Biochemist: A surface that mixes exposed hydrocarbon with charged side chains asks a binder to cover the greasy parts without stranding the charges. Our site, on the pyridoxal 5'-phosphate synthase subunit PdxT of Mycolicibacterium smegmatis, is such a surface.

The target sequence is: TAHVGVLALQGDTREHLAALREAGAEASTVRRLSELAAVDALVIPGGESTAISHLLREFDLLEPLRARIAEGMPCYGSCAGMILLATEIADAGVPGRAAVPLKGIDMTVRRNAFGRQVDSFEGDIDFVGLDTPVHAVFIRAPWVERIGPDVEVLARADDHIVAVRQGPMFATAFHPEVTGDRRIHKLFVDSL

The starting minibinder, 87 residues long, is: MTLKEEIEAYINVMAEVDEENVDAQIVYSAARDFVKEKGEAVTSAEVVDLIKETFEEYGLDEEMKKSFLYNFGNFSAPDEYDEYIAQ

Predicted starting complex, target first:
Amino acid sequence: TAHVGVLALQGDTREHLAALREAGAEASTVRRLSELAAVDALVIPGGESTAISHLLREFDLLEPLRARIAEGMPCYGSCAGMILLATEIADAGVPGRAAVPLKGIDMTVRRNAFGRQVDSFEGDIDFVGLDTPVHAVFIRAPWVERIGPDVEVLARADDHIVAVRQGPMFATAFHPEVTGDRRIHKLFVDSL
Amino acid sequence: MTLKEEIEAYINVMAEVDEENVDAQIVYSAARDFVKEKGEAVTSAEVVDLIKETFEEYGLDEEMKKSFLYNFGNFSAPDEYDEYIAQ
């Protein structure tokens, strides 16, 4: 049984833990280096990407996490987690300030991409590998603007890329942890 | 890091991220002072209570209170969140 950590610095930690356990994984929180060292894979919840990246640095996790990712540790990032897994982060309005990327997926992710006027929305989207559409909840969500040649597109919303995979790295712009649909977490857990 | 140090780090980072939110600064300042006074004996539950008391004392926004408690609960006690924060 895979032991999957959930980065417990901000965001929907509890919801991801529940989803992973329902998907058949052993799941625990990660906030310290010893906890990071003990897990086989990591989920990075949504939240505020600048806050999460600064907390990673403050808790001395930033470089160890980058090292684990470079070594191939499977990671799933939701919303802010997708932003942080990017190699490049496009920030639509604040010059000189950005979340610090973890560089797990060769992509450029735009923060708050669905516009300042739209805080949240939801809808059914087709998702590669699932038989029926997933009900996706987007909360101040990013989108992917650029992908490298090894990145697989898993879903689009209004012609924008909102889910991707590259090797063991997986990311969605939306929040599957807030619905009862565990198929996204199951997809990640089964890939371990 | 000790629990006190972890809570202080959280407060300091969040205060910087929320620097333009004057009401949030009231809560961060109160929490910071409380943690300093309690020292290493501080518990997550005590900080949760302090946050709730500060929101009530200053008549601060209820939606902001829910967000503060949600984020702090998921940071400090994610497995016990329903027992401390959401109730």

Structural biologist: The structures and the effects on binding are all computed, and none is measured.

Biochemist: If you try V13K in the binder, what outcome do you anticipate?

Structural biologist: A large predicted decline. Binder V13, in helix 1, rests against target L55 and E58. The lysine variant cannot be placed reliably, so I can only infer that a long, charged side chain suits that leucine poorly.

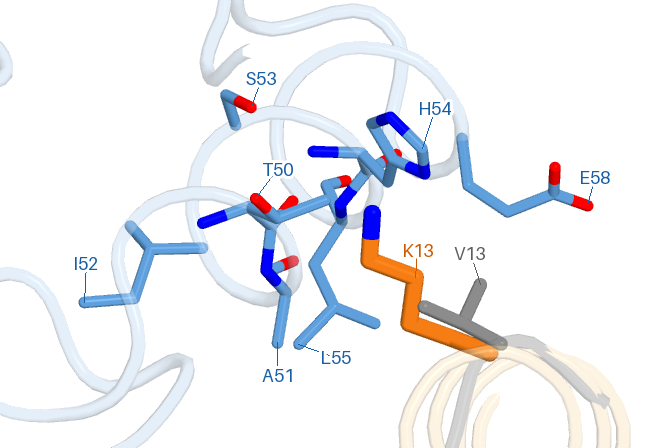
V13K laid onto the earlier design's pose near target H54, L55 and E58, with the old side chain gray, the new one orange and target residues blue. These views use one predicted model apiece and draw its polar contacts as dashes; the text follows the consensus of the predictions, so the two can differ.

Biochemist: Does D79L compromise recognition of the target?

Structural biologist: No, predicted recognition is about the same. This binder loop residue trades a salt bridge with target R21 for packing against target R14 and L17, perhaps an even exchange. The start remains the running best.

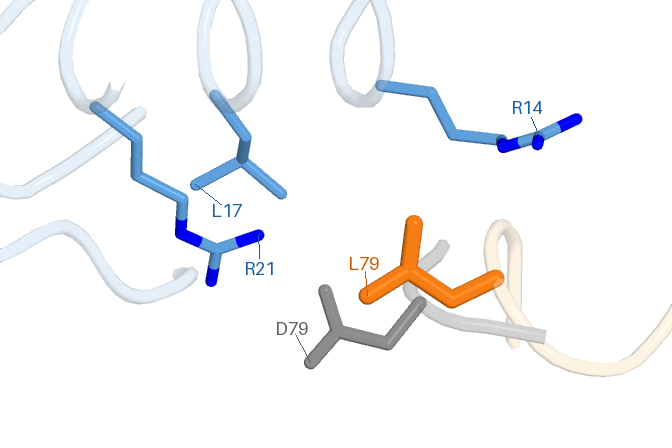
D79L with target R14, L17 and R21.

Biochemist: Does the D82T variant enhance binding?

Structural biologist: No, modelled binding is essentially unaltered. Binder D82, in helix 5, forms a salt bridge with target R14. Threonine hydrogen-bonds to that arginine and lies against it, which seems to compensate.

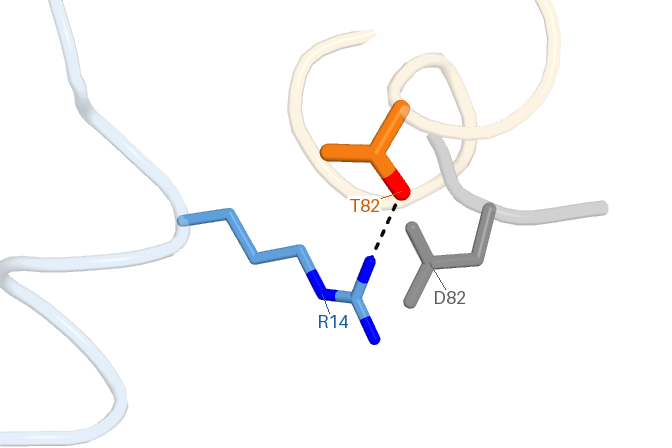
D82T beside target R14.

Biochemist: What would you expect from N74I?

Structural biologist: Essentially no predicted change. Binder N74, in helix 4, hydrogen-bonds to the backbone of target G11 and touches target T13, whereas isoleucine only grazes them. New contacts, from binder M14 to target Q10 and binder V17 to target E48, may offset that.

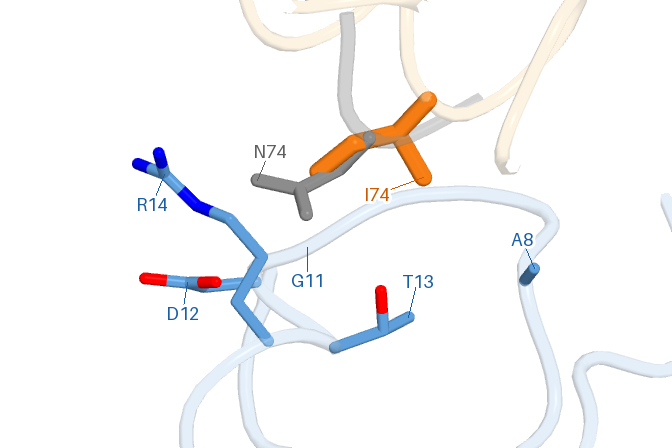
N74I with target A8, G11 and T13.

Biochemist: Does A9I compromise recognition?

Structural biologist: No, predicted recognition improves, and this variant becomes the running best. Both residues reach from binder helix 1 to target E58 and F59. The larger isoleucine probably covers more of the phenyl ring and the glutamate's hydrocarbon stem.

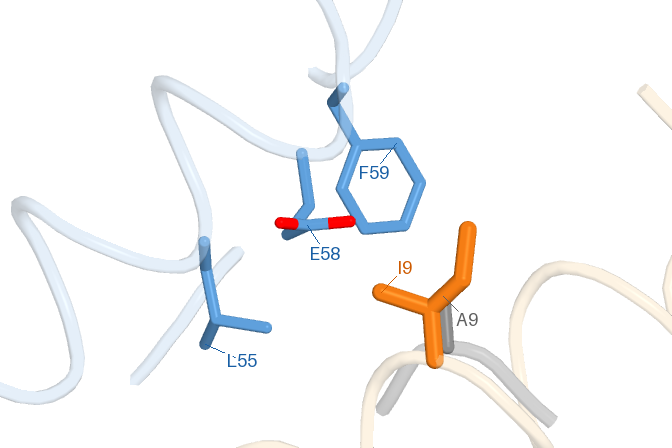
A9I with target L55, E58 and F59.

Biochemist: With A9I carried forward, does Y10I enhance binding?

Structural biologist: No, it reduces predicted binding. Binder Y10 only brushes target L9 and L55, and isoleucine still skims the latter. Yet the pose shifts: binder Y70 loses its hydrogen bond to target D12, and binder F75 its packing against target R31 and F59. The ring at position 10 may help seat the binder.

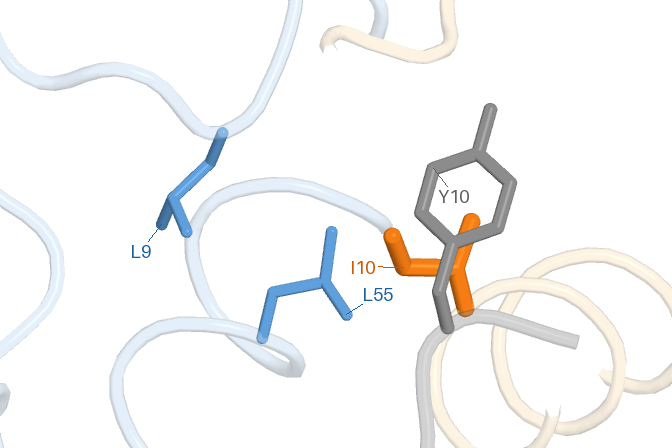
Y10I with target L9 and L55.

Biochemist: What do you anticipate for N74Q?

Structural biologist: Much the same computed binding, so it is not kept. The longer amide preserves the hydrogen bond to the backbone of target G11. Since isoleucine is also tolerated, that bond appears dispensable.

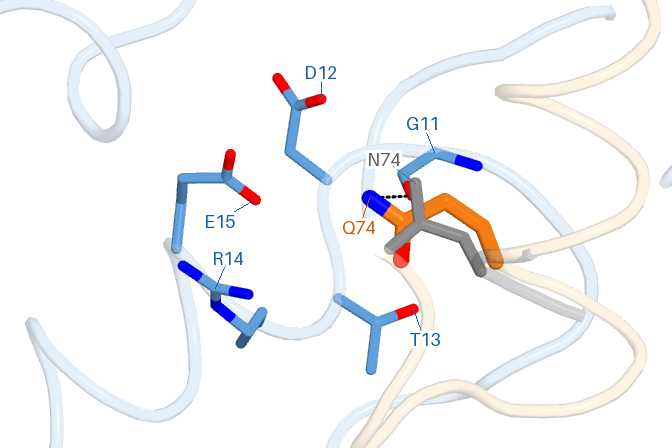
N74Q with target G11, D12 and T13.

Biochemist: Does P78Q compromise recognition?

Structural biologist: Yes, predicted recognition suffers. Binder P78, in a loop, nestles against target T13 and T29. Glutamine lies against target R14 instead, and binder D82 loses its packing there. Proline's compact, rigid ring plausibly fits better than a flexible polar chain.

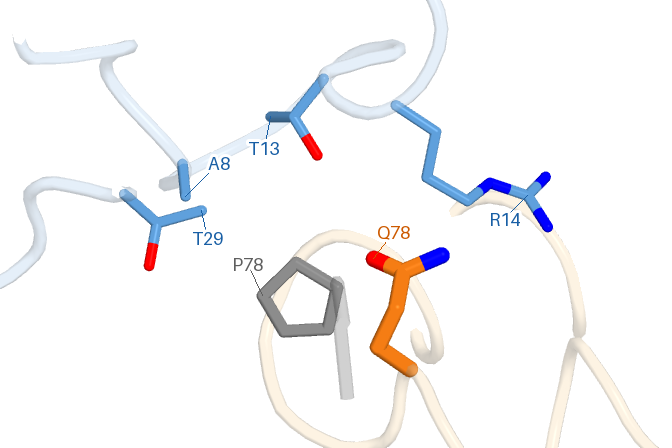
P78Q with target T13, R14 and T29.

Biochemist: Does D79L enhance binding when added to A9I?

Structural biologist: Yes, predicted binding improves greatly, making A9I+D79L the running best. Here binder D79 has no salt bridge to target R21 and merely grazes target L17, so replacing it may cost less than before. Leucine lightly touches target R14, L17 and T29, while binder P78 gains contact with target A8. These modest changes don't explain the size of the gain.

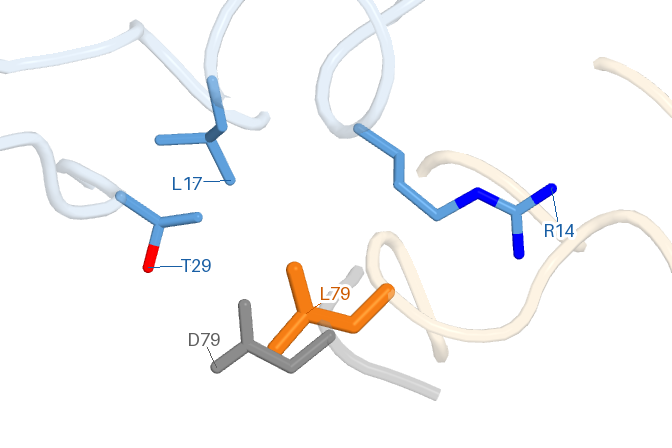
D79L with target R14, L17 and T29.

Biochemist: If you now try P78A, what happens to binding?

Structural biologist: A steep predicted decline. Alanine keeps proline's contact with target A8 but exchanges target T13 for Q10. The binder shifts, and its distant M1 lets go of target R32 and F59. With glutamine also faring poorly, I infer that proline holds this loop in a useful shape.

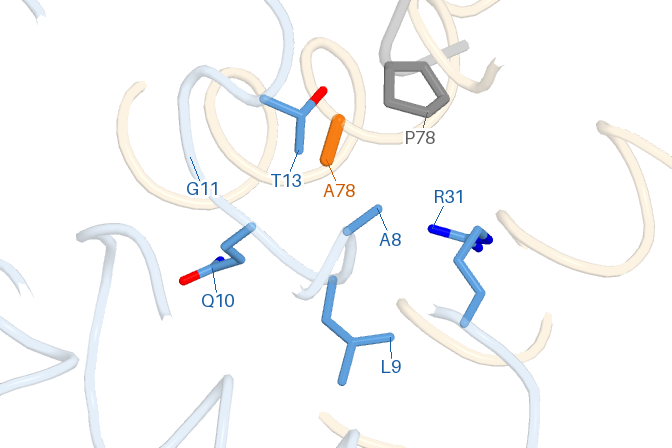
P78A with target A8, Q10 and T13.

Biochemist: Does Y70N compromise recognition?

Structural biologist: Yes, modelled recognition is weaker. Binder Y70, in helix 4, hydrogen-bonds to target D12. Asparagine, probably too short to reach, only skims target G11. New hydrogen bonds form nearby, but binder F75 and M1 lose their backbone hydrogen bonds to target R31 and R32, respectively.

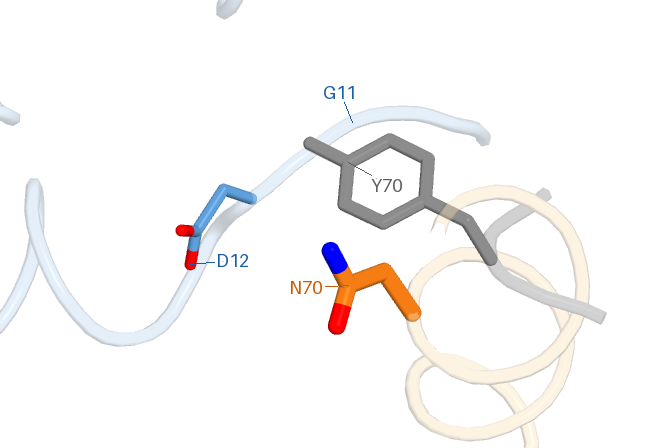
Y70N with target G11 and D12.

Biochemist: Does the M14V variant enhance binding?

Structural biologist: No, expected binding is about the same, and methionine stays. Binder M14 leans on target A51, while the shorter valine just reaches target Q10 and A51. Close packing here seems to contribute little.

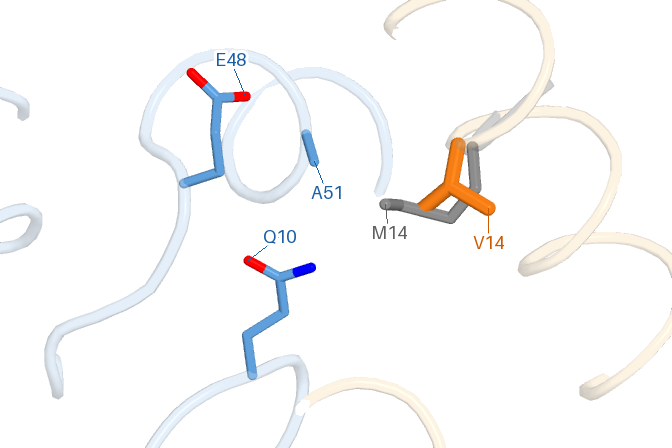
M14V with target Q10, E48 and A51.

Biochemist: What outcome would you anticipate for I9Y?

Structural biologist: A large drop in predicted binding. Binder I9 sits against target E58, but the tyrosine variant has no dependable placement to inspect. As isoleucine beats alanine, the space may welcome a medium-sized aliphatic group yet exclude a bulky phenol.

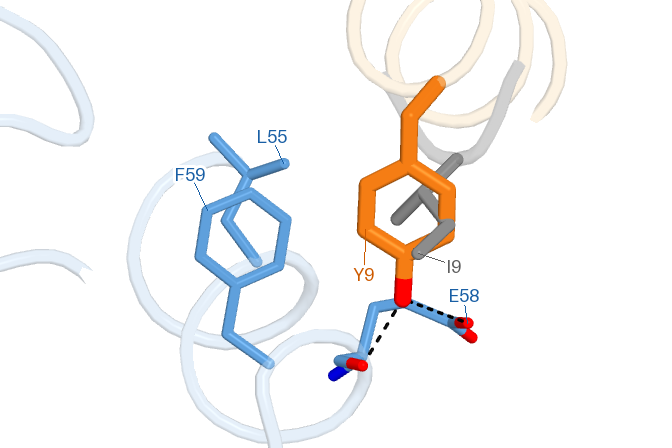
I9Y with target L55, E58 and F59.

Biochemist: Does Y84L compromise recognition?

Structural biologist: No, predicted recognition improves, and Y84L joins the running best. Neither residue at this helix 5 position makes lasting contact with the target, and binder P78 loses its contact with target A8. The contacts don't explain the gain; an effect within the binder is possible.

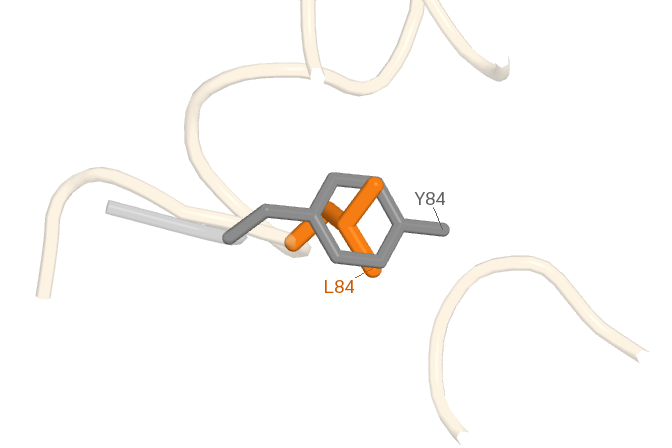
Y84L, with no target residue close enough to be drawn.

Biochemist: Does the E6W variant enhance binding?

Structural biologist: No, it sharply reduces predicted binding. Binder E6, in helix 1, forms salt bridges with target R31 and R32 and touches target F59. Tryptophan lies against target R31 and F59 but cannot pair with a charge, and binder F75 loses its packing against target R31. The lost salt bridges are the likely cost.

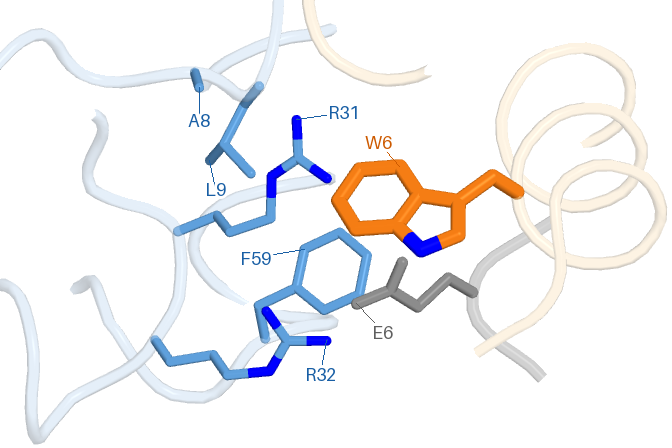
E6W with target R31, R32 and F59.

Biochemist: Which variant is best overall?

Structural biologist: A9I+D79L+Y84L, which is predicted to bind far better than the start and has a confidently modelled interface.

Its sequence is: MTLKEEIEIYINVMAEVDEENVDAQIVYSAARDFVKEKGEAVTSAEVVDLIKETFEEYGLDEEMKKSFLYNFGNFSAPLEYDELIAQ

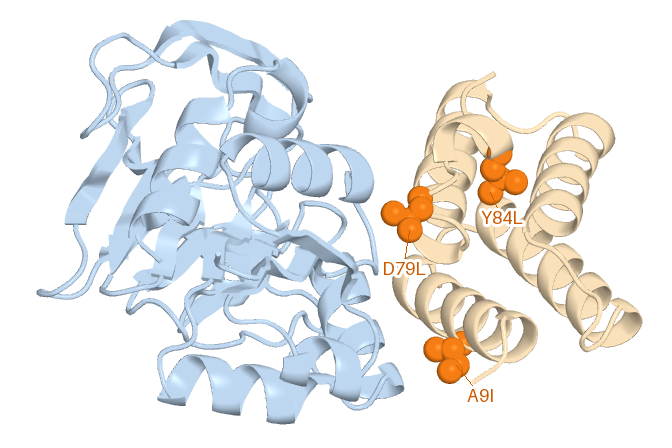
The whole final complex, with the target pale blue, the binder pale orange and the side chains of A9I+D79L+Y84L as orange spheres.

Biochemist: What does this target want from a binder?

Structural biologist: Along binder helix 1, the predictions favor an acidic E6 facing target R31 and R32, aliphatic I9 and V13 over target L55, E58 and F59, and an aromatic Y10. In binder helix 4, they favor Y70 reaching target D12. Binder F75 lies against target L9, R31 and F59, though no variant tests it. Further along the binder, they favor a rigid P78, leucine at 79 once I9 is present, and leucine at 84. Binder positions 14, 74 and 82 tolerate the replacements tried, with a polar partner for target R14 retained at 82.

In the binder, the predictions argue against lysine at 13, large aromatics at 6 or 9, smaller replacements for the tyrosines at 10 and 70, and giving up the proline at 78.